# An antibody Fv against a cyanobacterial helix-turn-helix protein

A glutamine on one of the target's helices sits at the centre of this site, flanked by an arginine and an alanine, with antibody loops gathered around its polar side chain. The target is an HTH-containing protein from Cyanophyceae, possibly a single domain of it.

Target sequence: MMKTSKPQQTQATVLKQIRETLSLTQFEFAAKTGISLSTIQRAESGQREPNLSYEQWKKFTSIARQAGFDPEKLPDRLSEKVAI

Starting Fv, with heavy (HC) and light (LC) variable domains: VH: QVQLKQSGAELMKPGASVKISCKATGYTFTDYAFEWVKQRPGHGLEWIGEILPLLGDINYNEKFKGKATLTADTSSNTAYMQLSSLTSEDSAVYYCARIGLNSGVIPIGRALGFWGQGTSVTVSS VL: DIQLTQSPASLSASVGETVTITCRASGNIEKYLAWYQQKQGKSPQLLVYNTNSLMDGVPSRFSGSGSGTQYSLKINSLQPEDFGNYYCQHIRGLRWTFGGGTKLELK

Folding the sequences together gives this model.
Amino acid sequence: MMKTSKPQQTQATVLKQIRETLSLTQFEFAAKTGISLSTIQRAESGQREPNLSYEQWKKFTSIARQAGFDPEKLPDRLSEKVAI
Amino acid sequence: QVQLKQSGAELMKPGASVKISCKATGYTFTDYAFEWVKQRPGHGLEWIGEILPLLGDINYNEKFKGKATLTADTSSNTAYMQLSSLTSEDSAVYYCARIGLNSGVIPIGRALGFWGQGTSVTVSS
Amino acid sequence: DIQLTQSPASLSASVGETVTITCRASGNIEKYLAWYQQKQGKSPQLLVYNTNSLMDGVPSRFSGSGSGTQYSLKINSLQPEDFGNYYCQHIRGLRWTFGGGTKLELK
């Protein structure tokens, strides 16, 4: 396979993209969403799809909108890595 | 159509308080934060703070803590900013604003695409 | 907090000229920068977000560029309606900072 001349694309989960757009640490993001720190860490690394309660989902979607993301256009899996 | 309509101009005396309103239409009120911005005549823009109506979270620019108080009323779809202990330094136009997403696939960043018309506050000396 | 320094503070130019306004950040803002236009007596209007993405309805004569700590707004072939104030803004994080502004005046 021929190596392209373009820079390698970086990949990050949408959860990480939302958090970093707000300049939040994982700990601060956990506090704002009510999602445990370990759940955030595993989801951002792509290891595990988070199970969110209804309350966690409401807080998460509010925070996603603050970061300029439309919750209806997010990928089906929050732990999925996408190009940034 | 997203619209932010602000209350009218205020002429105030030093030491008084004033409350500015920002009524939102065209979207679900609790979906987005309200941003407040100060502009003195001939000066630039200063971010005052934001209120997130759904969760009630408030984030202030440290410079405006104790000066500005942000509230929101979901029954009237209206955000408010109260300025206390007015001085001549508070004479300015005050804007409410909201993040404005483009229609694109990847809206990155917190750019302010919707602005109220501004409320002029004049504090007599 | 990130500090934004715009230059020049004011600029005189004629219709048809090309001008460039700069915005320098005190730290790397990773292209999280917006540009606003404000005409006298009116609210600011978002022109550019994320360094180089134009809002719908903004003429193609406007273009943004930059990376790291240095960013620019270029206006090709100035039109009469382009005169006014321009502000850059850091659009990442829970706190916003604006540049000091650039007043673009008809020569």

All structures and changes in binding described here come from computation, and none has been checked by experiment. Numbering is sequential along each chain, and residues without an HC or LC label belong to the target. Each mutant is compared with the parent, meaning the best design so far.

Initially, HC Leu52, HC Ile99 and HC Arg110 surround that glutamine, Gln66. HC Asp31 and HC Tyr32 meet Arg65, while LC residues 92 to 94 run along Glu20, Thr21 and Leu22.

## The heavy chain at Arg65, Gln66 and Ala67

With HC L101E/R110Y, computed binding goes down sharply. In the parent's CDR-H3, HC Leu101 only grazes Gly68, whereas HC Arg110 lies against Leu22, Gln66 and Ala67 and hydrogen-bonds to the Gln66 backbone. The mutant cannot be placed reliably on the target. Losing the well-connected arginine is a plausible cause, but the new glutamate may contribute too.

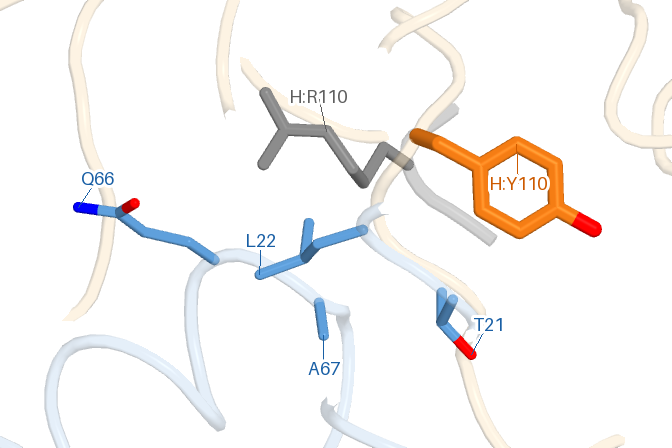
HC R110Y near Thr21, Leu22, Gln66 and Ala67, with the old side chain gray, the new one orange and target residues blue. Only one of the repeated predictions is pictured each time, with dashes for its possible hydrogen bonds; only those that persist from model to model count as bonds in the text.

HC R110V alone is expected to reduce affinity greatly. Again no dependable pose emerges, so changing this position is enough to unsettle the model. Valine is short and has no side-chain hydrogen-bond donor, so it probably replaces neither the arginine's reach nor its bond to the target backbone.

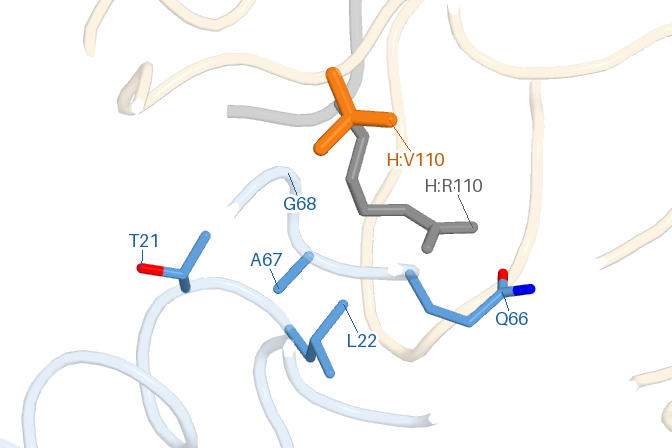
HC R110V beside Thr21, Leu22, Gln66, Ala67 and Gly68.

HC D31Y leaves computed binding about level. In CDR-H1, the aspartate both rests against Arg65 and forms a salt bridge with it, while tyrosine keeps only the packing. Elsewhere, LC Tyr32 settles against Thr21 and LC Leu94 loses Leu22. The salt bridge appears replaceable, perhaps because an aromatic ring is also a reasonable partner for arginine. The parent keeps its aspartate.

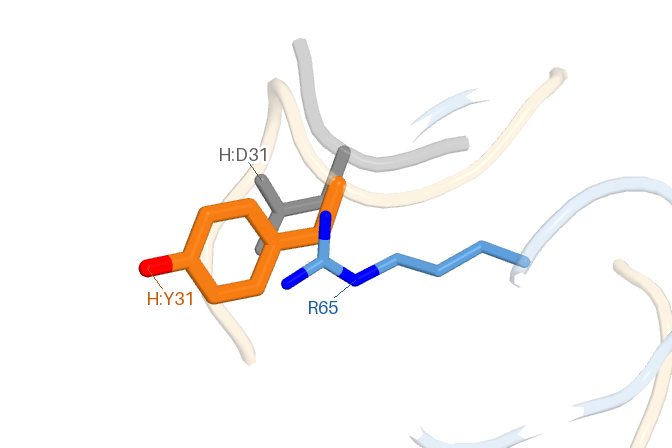
HC D31Y next to Arg65.

Computed binding drops steeply for HC D31N/G109F. Asparagine removes the charge facing Arg65, and phenylalanine adds a ring where a CDR-H3 glycine lightly brushes Thr21, Ala67 and Gly68. The mutant's placement is uncertain. Since tyrosine at HC 31 gives up the same charge at no apparent cost, crowding at HC 109 is the stronger suspect, though this pair cannot establish that.

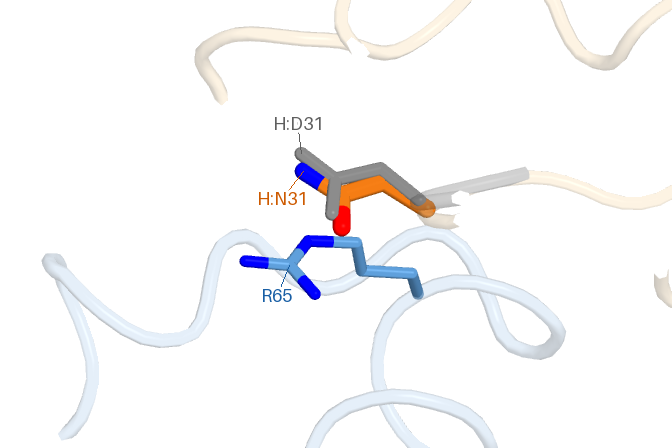
HC D31N near Arg65, with the mutant overlaid on the parent's pose.

## Both chains around Thr21

LC Y32K/G93L is expected to reduce affinity. In the parent, LC Tyr32 of CDR-L1 just reaches Thr21, and LC Gly93 of CDR-L3 makes a backbone-to-backbone hydrogen bond with it. No convincing complex is modelled for the mutant. Leucine might disturb that close backbone approach, or lysine might be a poor substitute for the ring; the effects cannot be separated.

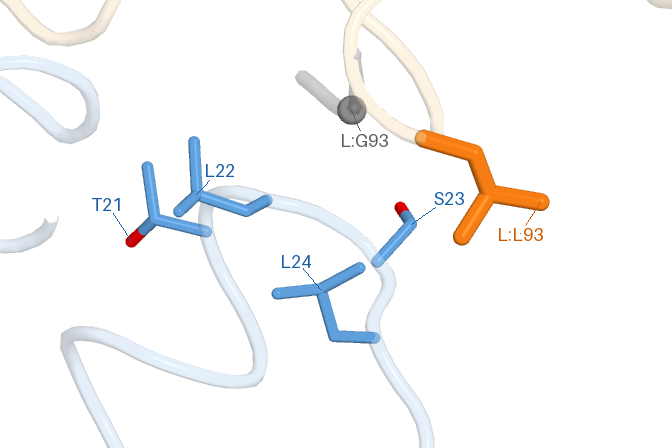
LC G93L near Thr21, Leu22, Ser23 and Leu24, with the mutant superimposed on the parent's pose.

Even with the conservative edit HC R110K, computed binding goes down, though less than with valine. Lysine keeps the positive charge and much of the length, yet yields no trustworthy pose. Charge alone therefore seems insufficient. Arginine's flat guanidinium group, with its several donors, may be what suits the surface formed by Leu22, Gln66 and Ala67.

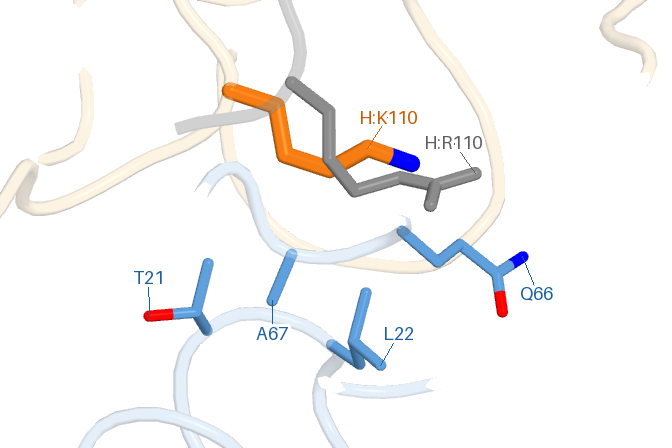
HC R110K with Thr21, Leu22, Gln66 and Ala67.

HC G109W is expected to reduce affinity as well. The largest side chain replaces a glycine that skims Thr21, Ala67 and Gly68, and the binding geometry becomes uncertain. Together with the earlier phenylalanine mutant, this suggests that there is little room for a ring here, or that the loop needs a backbone shape that glycine adopts easily.

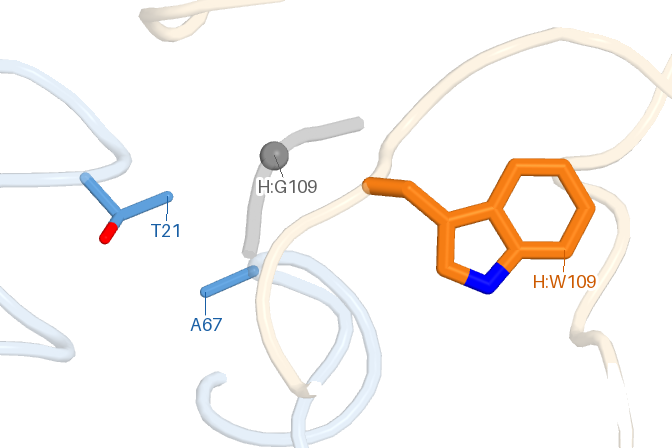
HC G109W close to Thr21 and Ala67.

For HC I106L/I108G, computed binding goes up. Neither CDR-H3 isoleucine has a lasting contact with the target. In the mutant, HC Leu106 packs against the hydrophobic Phe69 and Val82, and HC Gly108 sits lightly by Thr21, Ala67 and Phe69. New hydrogen bonds join the HC Pro107 backbone to Thr21, the HC Gly109 backbone to that of Ala67, and LC Tyr32 to Thr21, although LC Leu94 loses Leu24. Removing two β-branched side chains may let the loop settle closer, but neither edit can be credited alone. This mutant becomes the parent.

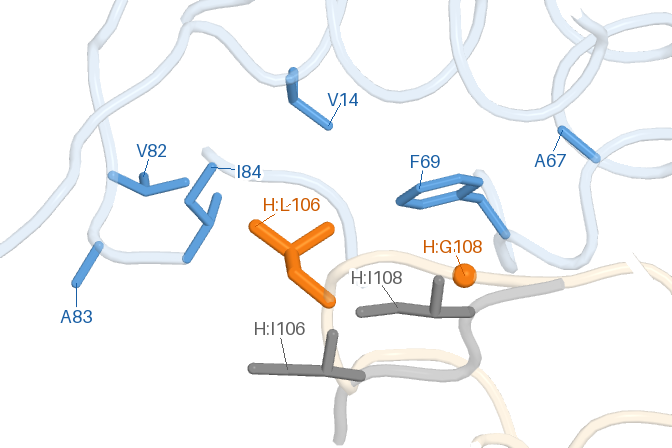
HC I106L/I108G among Val14, Ala67, Phe69, Val82, Ala83 and Ile84.

LC R92Q is expected to enhance affinity. The CDR-L3 arginine lies against Thr21 and hydrogen-bonds to the Glu20 backbone, while the glutamine makes no persistent contact. Elsewhere, HC Leu54 gains packing on Lys58, and HC Arg110 gains a hydrogen bond to the Thr21 backbone. Meanwhile, HC Ile99 leaves Gln66, and the recently gained backbone bonds of HC Pro107 and HC Gly109 disappear. These exchanges do not clearly explain the gain, though the Fv may sit more comfortably without the long, charged side chain. The edit is carried forward.

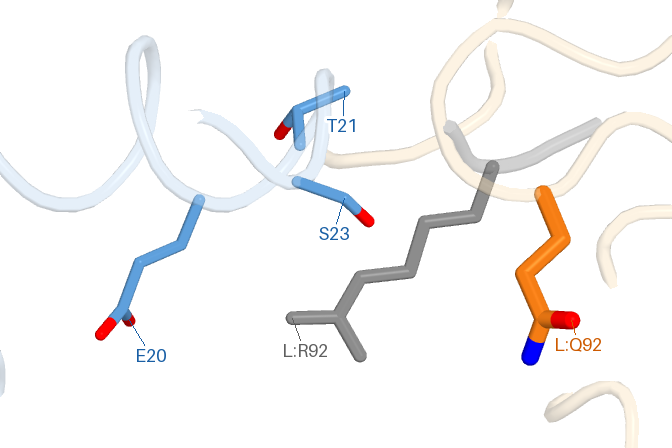
LC R92Q beside Glu20, Thr21 and Ser23.

## The rim from Arg65 to Lys32

Computed binding falls a long way with HC Y32D/L106T. The aspartate trades the CDR-H1 tyrosine's packing on Arg65 for a salt bridge, and neighbouring HC Asp31 stops packing there. HC Leu106, which in this parent only brushes Phe69, becomes a threonine with no stable contact, although HC Pro107 moves against that ring. The new ion pair does not rescue the mutant, and lost nonpolar surface at either position could be responsible.

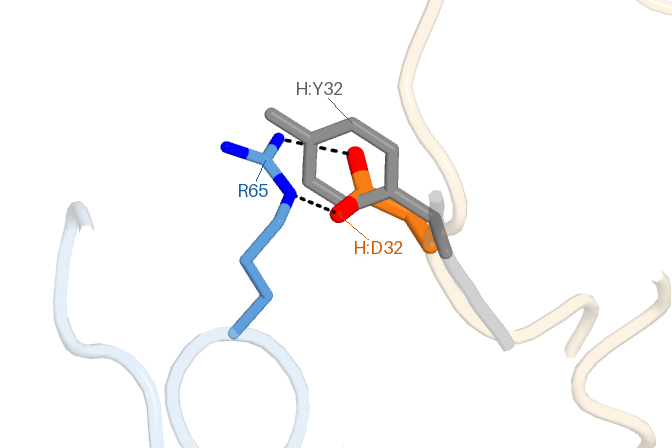
HC Y32D facing Arg65.

LC L94F is expected to reduce affinity. The parent's leucine touches Leu22 and Gln66, and phenylalanine keeps both while also reaching Leu24 and Lys32. HC Glu35 gains a hydrogen bond to Gln66, but HC Leu52 loses its packing there. The larger ring may shift the fit around Gln66, a reminder that touching more of the target need not improve the prediction.

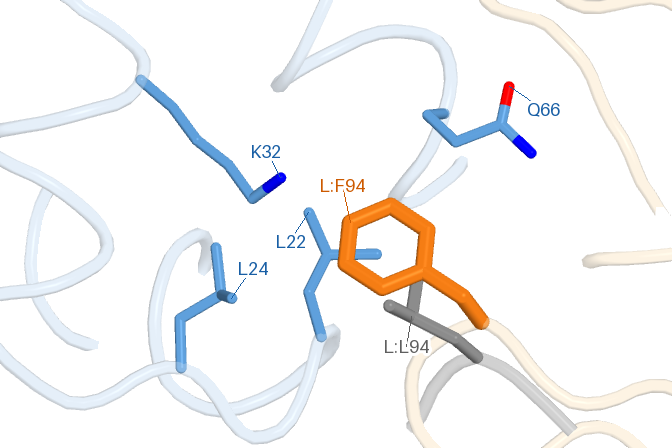
LC L94F amid Leu22, Leu24, Lys32 and Gln66.

## CDR-H3 and CDR-H2, from Phe69 to Ser62

With HC L101R, computed binding goes down. Neither leucine nor arginine holds a consistent target contact at this point, so the direct contacts offer little explanation. HC Pro107 gains Phe69, and HC Leu52 again loses Gln66. The other charged replacement, glutamate, also appears in a poorly faring mutant, but its partner edit leaves that evidence weak.

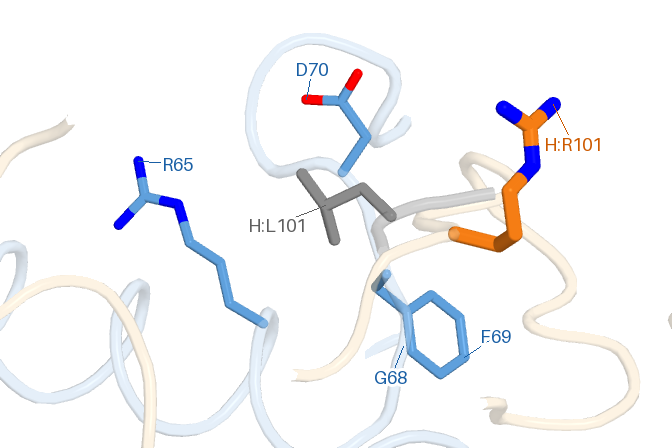
HC L101R near Arg65, Gly68, Phe69 and Asp70.

HC N102S is expected to leave affinity essentially unchanged. Both small polar side chains stay clear of the target, and added packing of HC Pro107 on Phe69 and Ile84 brings no evident benefit. The parent stays as it is.

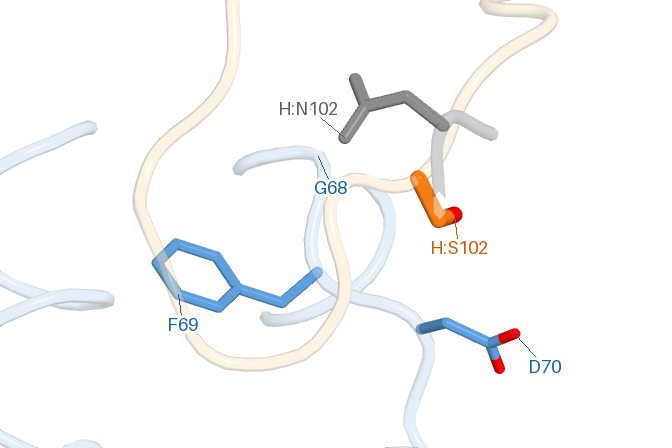
HC N102S with Gly68, Phe69 and Asp70.

A large fall in computed binding follows HC D31L/G104F. Leucine keeps the packing on Arg65 but gives up the salt bridge. Phenylalanine, replacing a glycine that stands off the target, reaches Lys73, Leu74 and Pro75. The ring may cost the loop a favorable shape, or leucine may suit Arg65 less well than aspartate and tyrosine do.

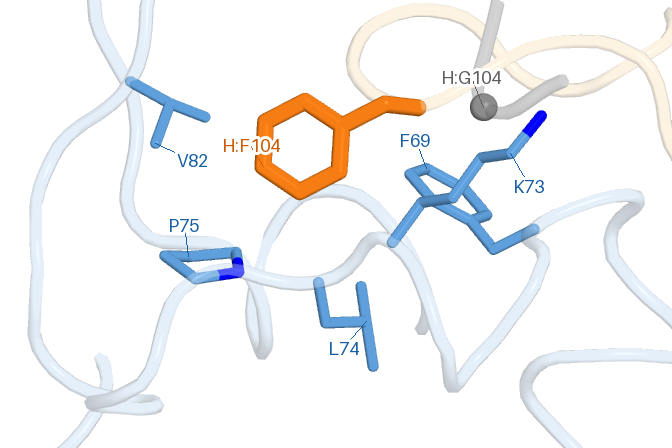
HC G104F alongside Phe69, Lys73, Leu74, Pro75 and Val82.

HC D57G/P107G is expected to reduce affinity substantially. The first edit removes a CDR-H2 salt bridge to Lys32. The second replaces a proline lacking steady contacts with a glycine that scarcely reaches Phe69. The lost charge pair could account for the result, as could a floppier CDR-H3, which now has three glycines in a row.

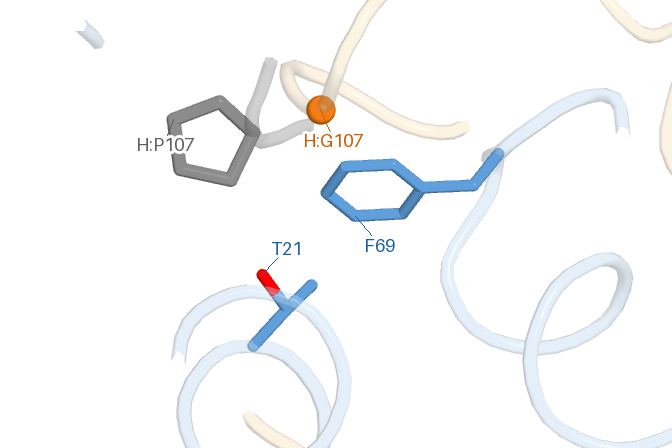
HC P107G near Thr21 and Phe69.

Computed binding holds roughly steady for HC L52N. In CDR-H2, leucine's packing on Gln66 gives way to hydrogen bonds from asparagine to Ser62 and Gln66, and HC Ala33 also comes against Gln66. This polar face of the helix seems to accept either kind of partner, perhaps because the new bonds only repay the cost of stripping water from the amide. The leucine is retained.

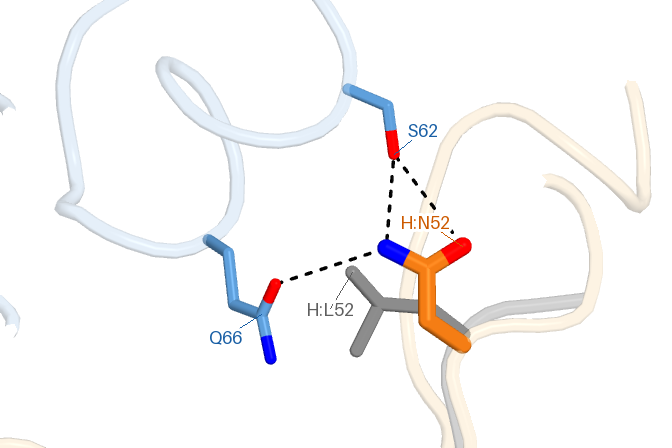
HC L52N next to Ser62 and Gln66.

HC P107Y is expected to enhance affinity. Where proline has no regular contact, tyrosine lies across Gly68, Phe69 and Ile84. Its neighbour HC Leu106 gains a backbone-to-backbone hydrogen bond with Asp70 and packs on Lys73, and HC Ile99 returns to Gln66. The broad ring probably covers this largely nonpolar patch well, and releasing proline's constraint may help the adjacent backbone align. This edit is kept.

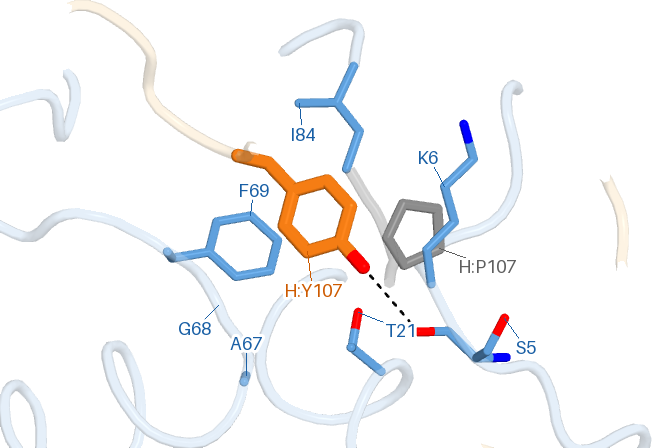
HC P107Y with Ser5, Lys6, Thr21, Ala67, Gly68, Phe69 and Ile84, the parent being overlaid on the mutant's pose.

## What the target asks of a binder

The best design overall combines HC I106L/P107Y/I108G with LC R92Q. Its computed binding is far above that of the starting Fv, and its interface is modelled with confidence.

Final sequence: VH: QVQLKQSGAELMKPGASVKISCKATGYTFTDYAFEWVKQRPGHGLEWIGEILPLLGDINYNEKFKGKATLTADTSSNTAYMQLSSLTSEDSAVYYCARIGLNSGVLYGGRALGFWGQGTSVTVSS VL: DIQLTQSPASLSASVGETVTITCRASGNIEKYLAWYQQKQGKSPQLLVYNTNSLMDGVPSRFSGSGSGTQYSLKINSLQPEDFGNYYCQHIQGLRWTFGGGTKLELK

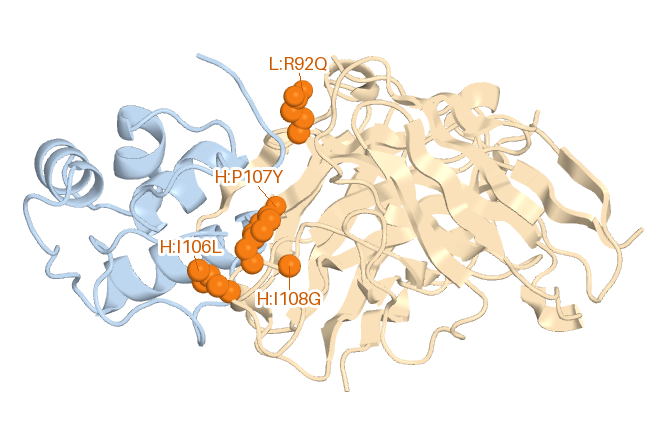
The whole final complex, with the target pale blue, the Fv pale orange and side chains that differ from the start as orange spheres.

The predictions favor a CDR-H3 that covers the surface around Phe69 with nonpolar and aromatic side chains. HC Tyr107 spans Gly68, Phe69 and Ile84, while HC Leu106 reaches Phe69, Lys73, Leu74 and Val82. Glycines at HC 108 and 109 then lead to HC Arg110, which rests on Ala67, bonds to the Thr21 backbone and fares better than any replacement tried. Leucine is preferred to arginine at HC 101, where it finally contacts Arg65, Gly68 and Asp70.

Around the helix, the favored design presents HC Tyr32 and either aspartate or tyrosine at HC 31 to Arg65. Gln66 is met by HC Glu50, HC Ile99 and either leucine or asparagine at HC 52. HC Leu54 and HC Leu55 pack by Lys58 and Lys59, and HC Asp57 pairs with Lys32, though these are not tested individually. On the light chain, the models prefer glutamine to arginine at LC 92, and leucine at LC 94 against Leu22.

The predictions argue against large rings at HC 109 and LC 94, against replacing HC Arg110, and against judging an edit only by the contacts it adds.